The site on this manganese transport regulator from Eubacteriales posed a problem of mixed chemistry: a binder had to cover a largely helical surface in which aliphatic and aromatic side chains lay close to acidic, basic and hydrogen-bonding groups.

The target sequence was: MEKLTIAMQNYLETIYEIAVNNNDEHSGVRLSDIAAKLNVSKASVNNAISVLVNAGYVKSEKYQDVFLTENGIETAKLLTSRHEVIKKLFTDVLGVDDETANEDACAIEHVISREAIQKIKDFLDKHKN

The starting design, a 91-residue minibinder, was: SEEEKEELKQMLVLMHRDEADMIEALVADVRAMEADGKADQEELRMIKKTARGFHYVSRMLLANLIAGAGAGDPQVKAVMARQAELNRLMQ

Structure prediction before any mutation:
């Protein structure tokens, strides 16, 4: 994941979310759905897909849906897990409303250190009543 | 409990550090792109938007540090000083 920019990580996570909503993480995802979800141009989506294909996170056949590779699924799950942990800290400990916590977790999940994420997990597990 | 409050303080301090480091990196990227003169304006806009989001979160983290441990706490004071630097950087 060291070579993926924050933007590419957002694309990967978005593809995962759409795939799961379509049926499961192995489901095909249309470029138009990605563009709509992220509110970006189709050209930007095409560029992002090329980067993700070259990095081994997705596969795409001409004129067809985008599919996550096993590496893509694993990475997307990691990002989703970080989001959930951070959001839970914000809602349950800091008292942030759900919508704001979700937005704030999205902002942090890509930059937070492994050390910080682990401390949050440990805190939530230790002090959960 | 006081143990619980101390642990939360340490988590928020660490999170603020991670946010501040990224804000500084993004601003450096923006400045380099602007100096280049060939920067894609859509890309610049998106990076600036991202940096503003991180900046907003950094302020929220500090507010929670002050509410929990107080502005007089030595670690909170250090975060306050760093936040002031971030605020100037984002102007």
């Amino acid at each position: 994941m060291e070579k993926l920019t924050i933007a590419m990580q957002n694309y990967l996570e978005t593809i995962y979310e759409i795939a799961v909503n379509n049926n499961d993480e192995h489901s095909g995802v249309r470029l138009s759905d990605i563009a709509a979800k992220l509110n970006v141009s189709k050209a930007s989506v095409n560029n992002a897909i090329s980067v993700l294909v070259n990095a081994g996170y997705v596969k795409s056949e001409k004129y067809q849906d985008v599919f996550l590779t096993e590496n893509g699924i694993e990475t997307a799950k990691l990002l989703t897990s970080r989001h959930e942990v951070i959001k839970k800290l914000f809602t349950d400990v800091l008292g942030v409303d759900d919508e704001t916590a979700n937005e704030d977790a999205c902002a942090i999940e890509h930059v937070i250190s492994r050390e910080a994420i682990q401390k949050i997990k440990d805190f939530l597990d230790k002090h959960k009543n | 409990s006081e143990e619980e409050k101390e642990e939360l303080k340490q988590m928020l301090v660490l999170m603020h550090r991670d946010e501040a480091d990224m804000i500084e990196a993004l601003v450096a990227d923006v400045r380099a792109m602007e100096a280049d003169g060939k920067a894609d304006q859509e890309e610049l806009r998106m990076i600036k938007k991202t940096a503003r989001g991180f900046h907003y979160v950094s302020r929220m983290l500090l507010a929670n540090l002050i509410a929990g441990a107080g502005a007089g706490d030595p670690q909170v004071k250090a975060v306050m000083a760093r936040q002031a630097e971030l605020n100037r950087l984002m102007q």

Binder helix 1 lay along target residues that included L89 to L94 and V111 to H127, while helix 2 reached F90, L94 and D104 to V111. Each variant was built on the reference, the best design up to that point, and compared with it. All mutations were in the binder. The structures and effects described here were predicted by a model, and none was tested in the laboratory.

M11F replaced a helix 1 methionine that lay against target K119, I120 and F123. Predicted affinity was lower than for the starting design. The variant could not be placed reliably on the target, perhaps because a rigid ring fitted poorly into a space that had held an aliphatic chain.

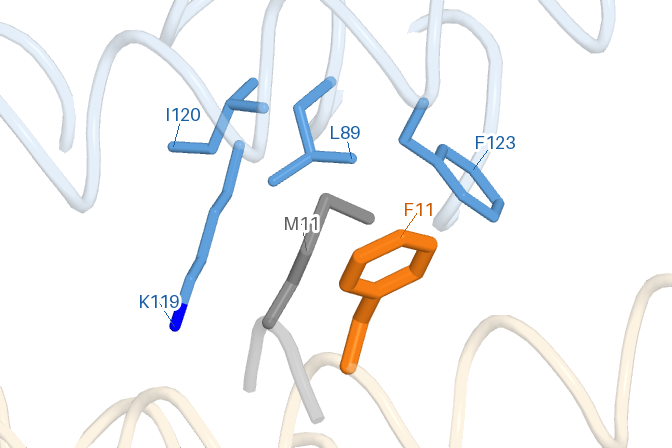
M11F is shown with target L89, K119, I120 and F123, with the old side chain in gray, the new one in orange and target residues in blue. In every panel, a dashed line is a polar contact in that particular model; a bond that most other predictions lack is treated as absent in the text.

M15S exchanged a methionine nestled among target L89, F90, I112 and I120 for serine. The mutation was predicted to be harmful. No dependable binding geometry emerged, but a short, polar side chain would probably leave this hydrophobic cluster uncovered.

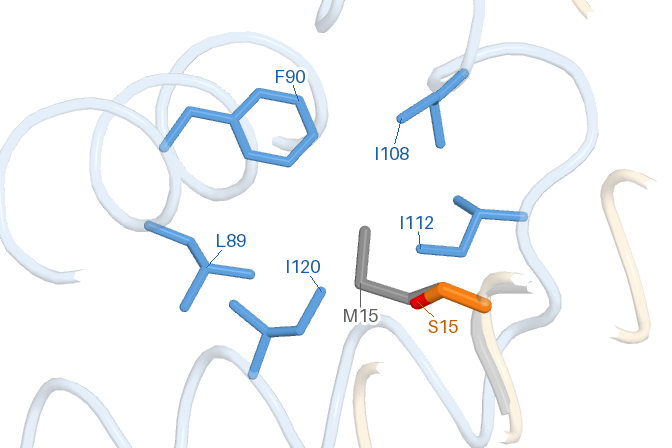
M15S is laid onto the reference pose, with target L89, F90, I112 and I120.

E7S shortened a helix 1 glutamate that touched target F123, formed a salt bridge with K126 and hydrogen-bonded to H127. Predicted affinity was about the same, and E7 stayed. Serine kept only the F123 contact, and binder E3 also lost its bridge to K126. These polar links apparently added little, as is common where water competes for them.

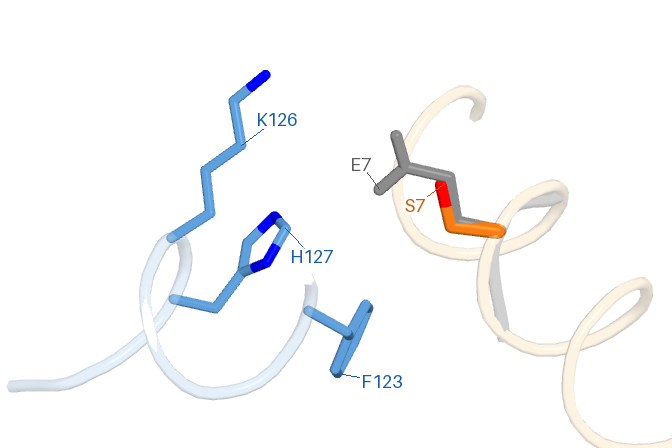
E7S is shown with target F123, K126 and H127.

E4D+E19R altered two helix 1 glutamates: E4 rested on target H127, and E19 grazed A107, I108 and V111. The pair was inferior by the score. The modelled complex was too uncertain to interpret. Aspartate may have been too short for H127, or arginine unsuited to nonpolar neighbours, but the two effects were not separated.

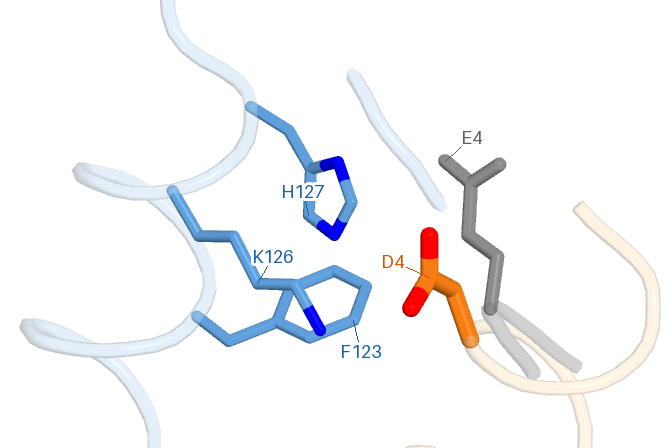
E4D is shown with target F123, K126 and H127.

E19I changed only the glutamate at the margin of target A107, I108 and V111. Predicted affinity was higher, and this variant became the reference. I19 packed against target I108 and I112, while binder L12 gained contact with target L94 and binder F54 with target I108. A likely benefit was the removal of a carboxylate, which is costly to strip of water, from beside a nonpolar patch.

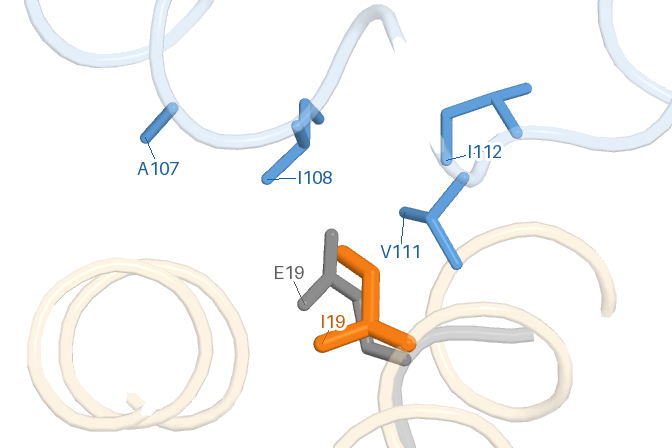
E19I is shown with target A107, I108, V111 and I112.

D18I replaced the adjacent aspartate, which touched target loop residues I112 and S113 and hydrogen-bonded to both the backbone and side chain of S113. It was predicted to be very harmful, and the binder no longer had a well-defined placement. Isoleucine could supply neither hydrogen bond, suggesting that this part of the loop needed a polar partner.

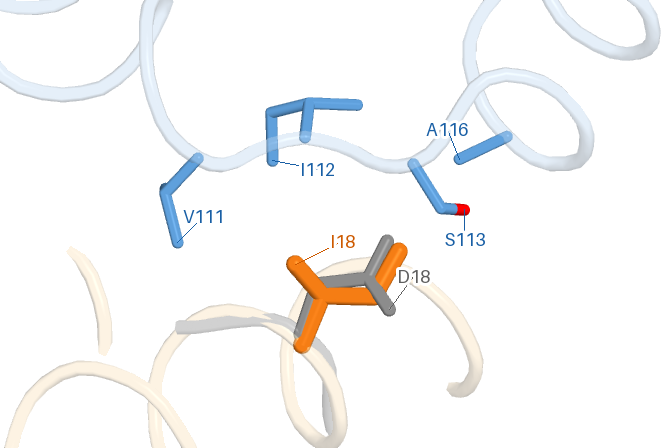
D18I is laid onto the reference pose, with target V111, I112, S113 and A116.

I19T put threonine in place of the isoleucine lying on target I108 and I112. The change was predicted to be harmless, and I19 was retained. T19 only brushed I108, V111 and I112, and binder L12 lost its contact with target L94. This tolerance implied that losing the glutamate had mattered more than gaining tight packing.

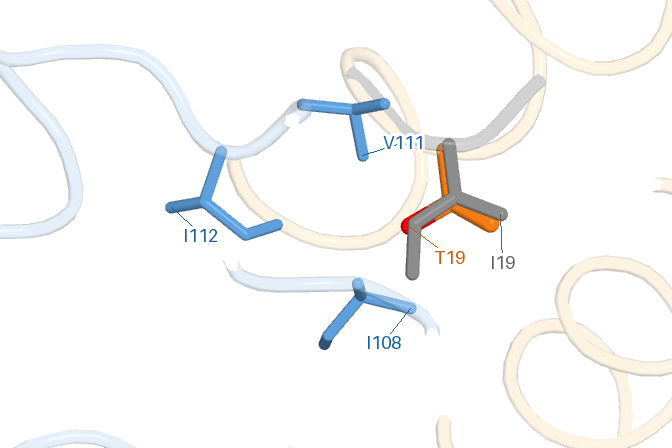
I19T is shown with target I108, V111 and I112.

L14F+D40N changed a helix 1 leucine that contacted target E115, A116 and K119, along with a loop aspartate that skimmed target S44 and N47. Predicted affinity was much lower. No trustworthy complex was obtained. The phenyl ring may have crowded the target helix around A116, although this variant alone could not assign the loss.

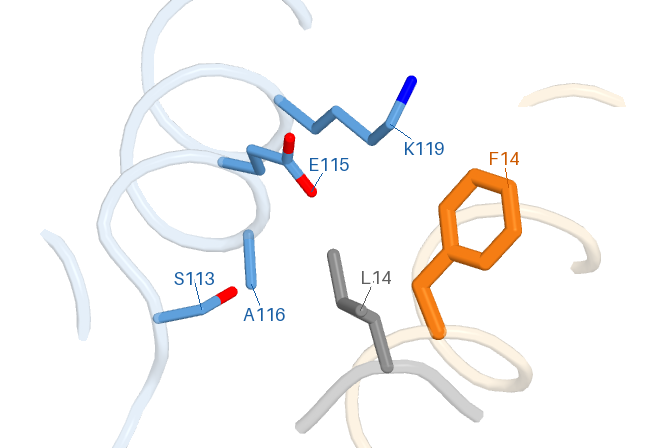
L14F is shown with target S113, E115, A116 and K119.

In R17K+V57S, the original helix 1 arginine had only marginal contact with target S113 and E115, whereas the helix 2 valine sat against D104 and I108. The variant was inferior by the score. K17 made no persistent contact, S57 only grazed target D104, A107 and I108, and binder Y56 lost its contact with D104. Looser helix 2 packing was a plausible cause, though neither mutation was examined alone.

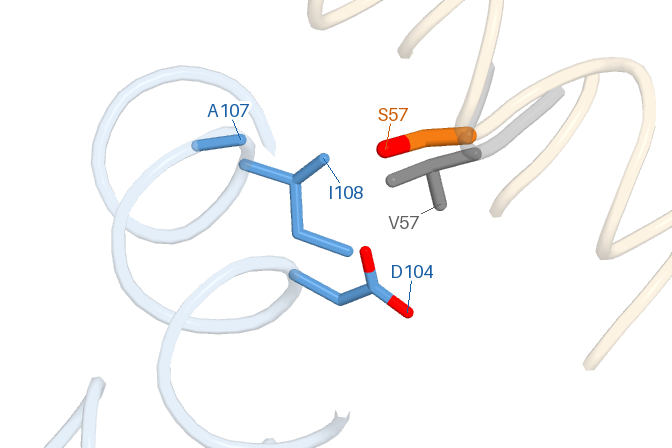
V57S is shown with target D104, A107 and I108.

D40N by itself neutralized the loop aspartate near target S44 and N47. Predicted affinity was essentially unchanged, and the mutation was not kept. N40 had no lasting contact with the target. This pointed to L14F as the probable source of the loss in L14F+D40N.

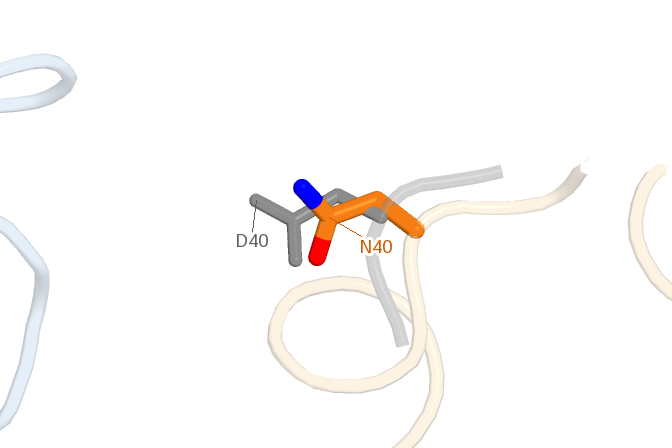
D40N is shown with the old binder laid onto the new pose and no target residue close enough to draw.

E42D shortened a helix 2 glutamate that touched target V40 and S41 and hydrogen-bonded to S41 and S44. The variant was equivalent by the score, so E42 remained. Aspartate packed against V40 and S44 and preserved the hydrogen bonds, including one to the S41 backbone, so either carboxylate seemed adequate.

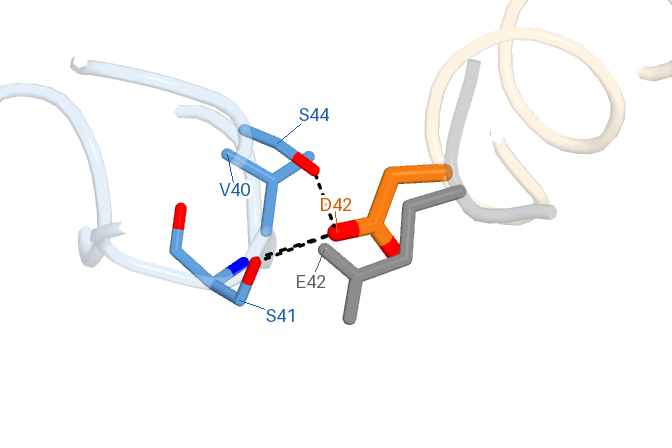
E42D is shown with target V40, S41 and S44.

E4W replaced the glutamate that touched and hydrogen-bonded to target H127. The mutation was predicted to be helpful and joined E19I in the reference. W4 gave up the hydrogen bond but lay against both F123 and H127. Its broad indole ring probably covered these aromatic side chains better than a carboxylate could.

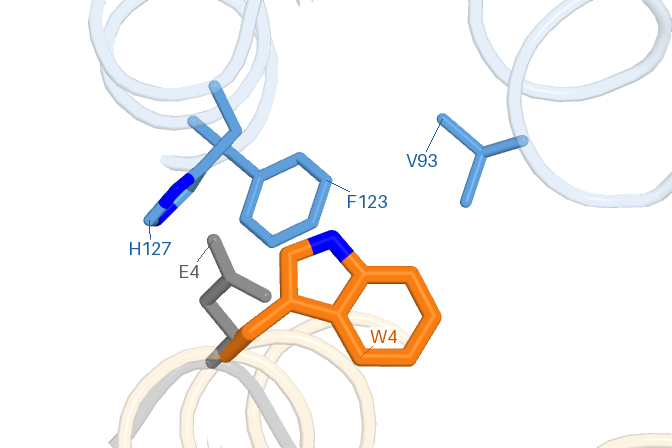
E4W is shown with target V93, F123 and H127.

L14I substituted an isomer for the leucine against target E115, A116 and K119. It was predicted to be harmless, and L14 stayed. I14 met the same residues, suggesting that a change in branching was tolerated when size and hydrophobicity were preserved.

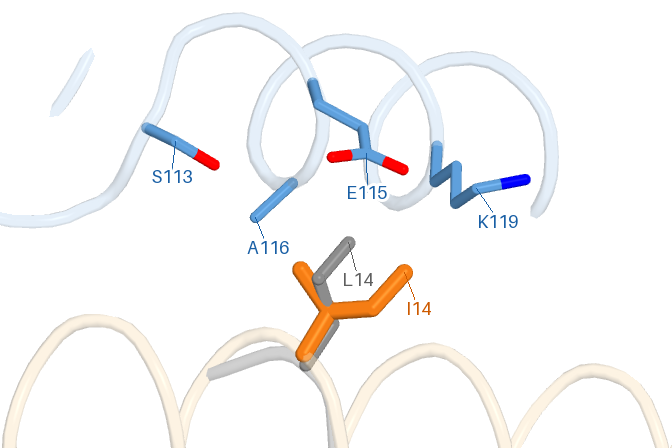
L14I is shown with target S113, E115, A116 and K119.

L8W+T50L enlarged a helix 1 leucine that contacted target V93 and F123 and a helix 2 threonine with no regular target partner. The pair was far inferior by the score. W8 retained F123 but lost V93, L50 scarcely reached target I6, and binder M11 gained contact with target L89. Tryptophan may have been too bulky beside V93, but these modest changes did not explain so large a loss or establish which mutation caused it.

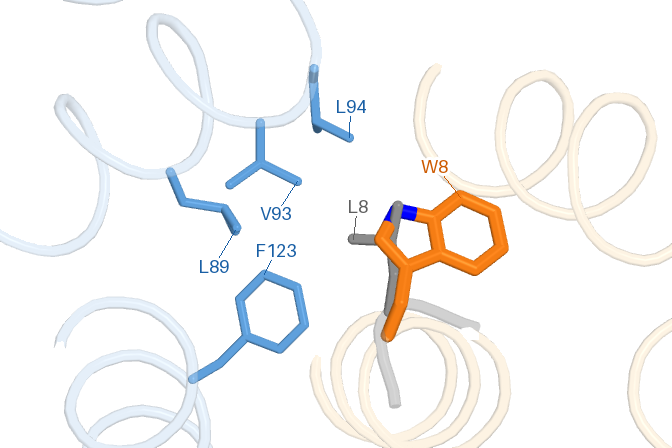
L8W is shown with target L89, V93, L94 and F123.

M11I+Y56K replaced the methionine against target K119, I120 and F123 and a helix 2 tyrosine resting on target D104. Predicted affinity was much higher, and both mutations entered the reference. I11 kept the methionine's partners, while K56 formed a salt bridge with D104. Lysine plausibly complemented this acidic surface, and the less flexible isoleucine may have filled its space at a lower entropic cost. Their individual contributions were unresolved.

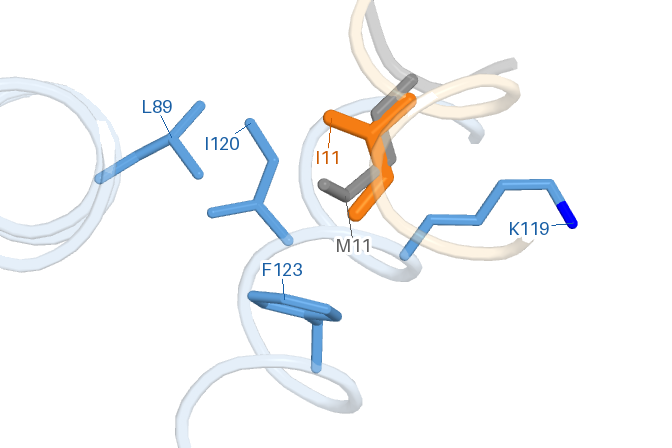
M11I is shown with target L89, K119, I120 and F123.

D29R reversed the charge of a helix 1 residue that had no consistent contact with the target. Predicted affinity hardly moved, and the reference was retained. Arginine likewise found no partner, presumably because the position lay outside the interface.

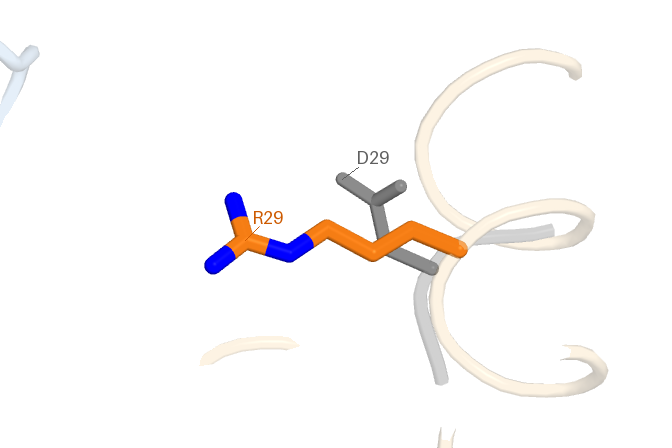
D29R is shown with no target residue close enough to draw.

I19K+N64S changed the isoleucine on target I108 and I112 and a helix 2 asparagine on target L94. The combination was predicted to be strongly harmful. K19 kept only I108, S64 still touched L94, and binder D18 lost its packing against target I112 and S113, although binder K56 gained a salt bridge to target E103. A charge beside the nonpolar patch may have disturbed the neighbouring loop contacts, but a contribution from N64S could not be excluded.

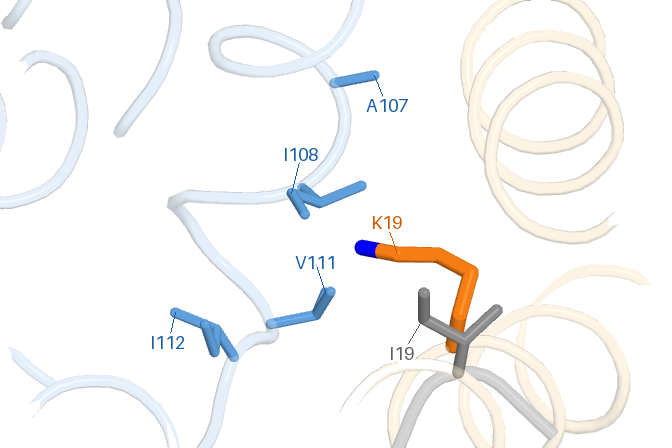
I19K is shown with target A107, I108, V111 and I112.

L14Q+F54M replaced the leucine on target E115, A116 and K119 and a helix 2 phenylalanine covering target A107, I108 and V111. Predicted affinity was lower. Q14 retained only A116, and M54 only V111. Both positions covered less of the target, and either or both could have accounted for the decline.

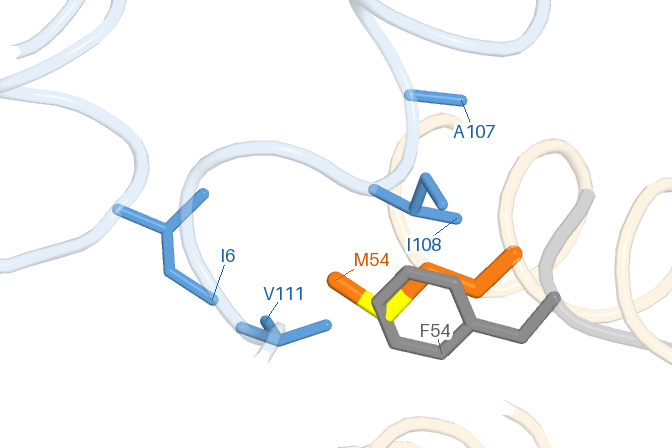
F54M is shown with target I6, A107, I108 and V111.

The best design of the series carried E4W+M11I+E19I+Y56K. It was far superior to the starting design by the score, and its interface was modelled with confidence.

Its sequence was: SEEWKEELKQILVLMHRDIADMIEALVADVRAMEADGKADQEELRMIKKTARGFHKVSRMLLANLIAGAGAGDPQVKAVMARQAELNRLMQ

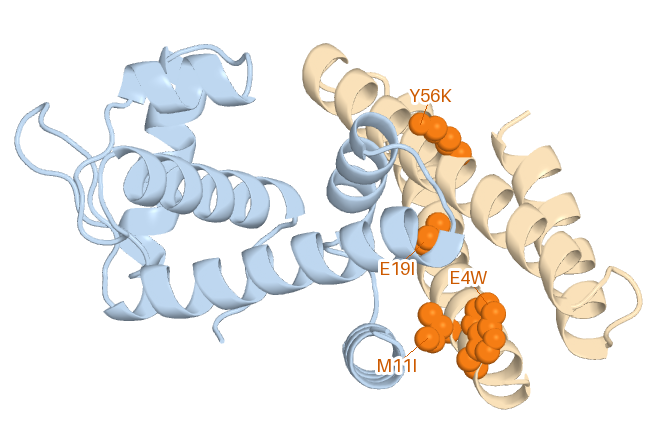
The whole final complex is shown with the target in pale blue, the binder in pale orange and the side chains that differ from the start as orange spheres.

Overall, the predictions favored a hydrophobic face on binder helix 1, with side chains sized to their surroundings. It comprised an aromatic W4 against target F123 and H127, medium aliphatic residues at positions 8, 11 and 14, a long nonpolar M15 among target L89, F90, I112 and I120, and an uncharged residue at position 19 beside target I108. Within this face, D18 was favored as the hydrogen-bonding partner of target S113. On helix 2, the preferred arrangement placed nonpolar F54 and V57 around target I108 and a positive K56 against target D104, the last supported only in combination with I11.

The predictions argued against phenylalanine at binder position 11 and probably 14, a small polar residue at 15, a hydrophobic replacement for D18, and charge at 19. Paired mutations cast less certain doubt on added bulk at 8 and reduced nonpolar contact at 14, 54 and 57. The substitutions examined at binder positions 7, 29, 40 and 42 made little difference to predicted affinity.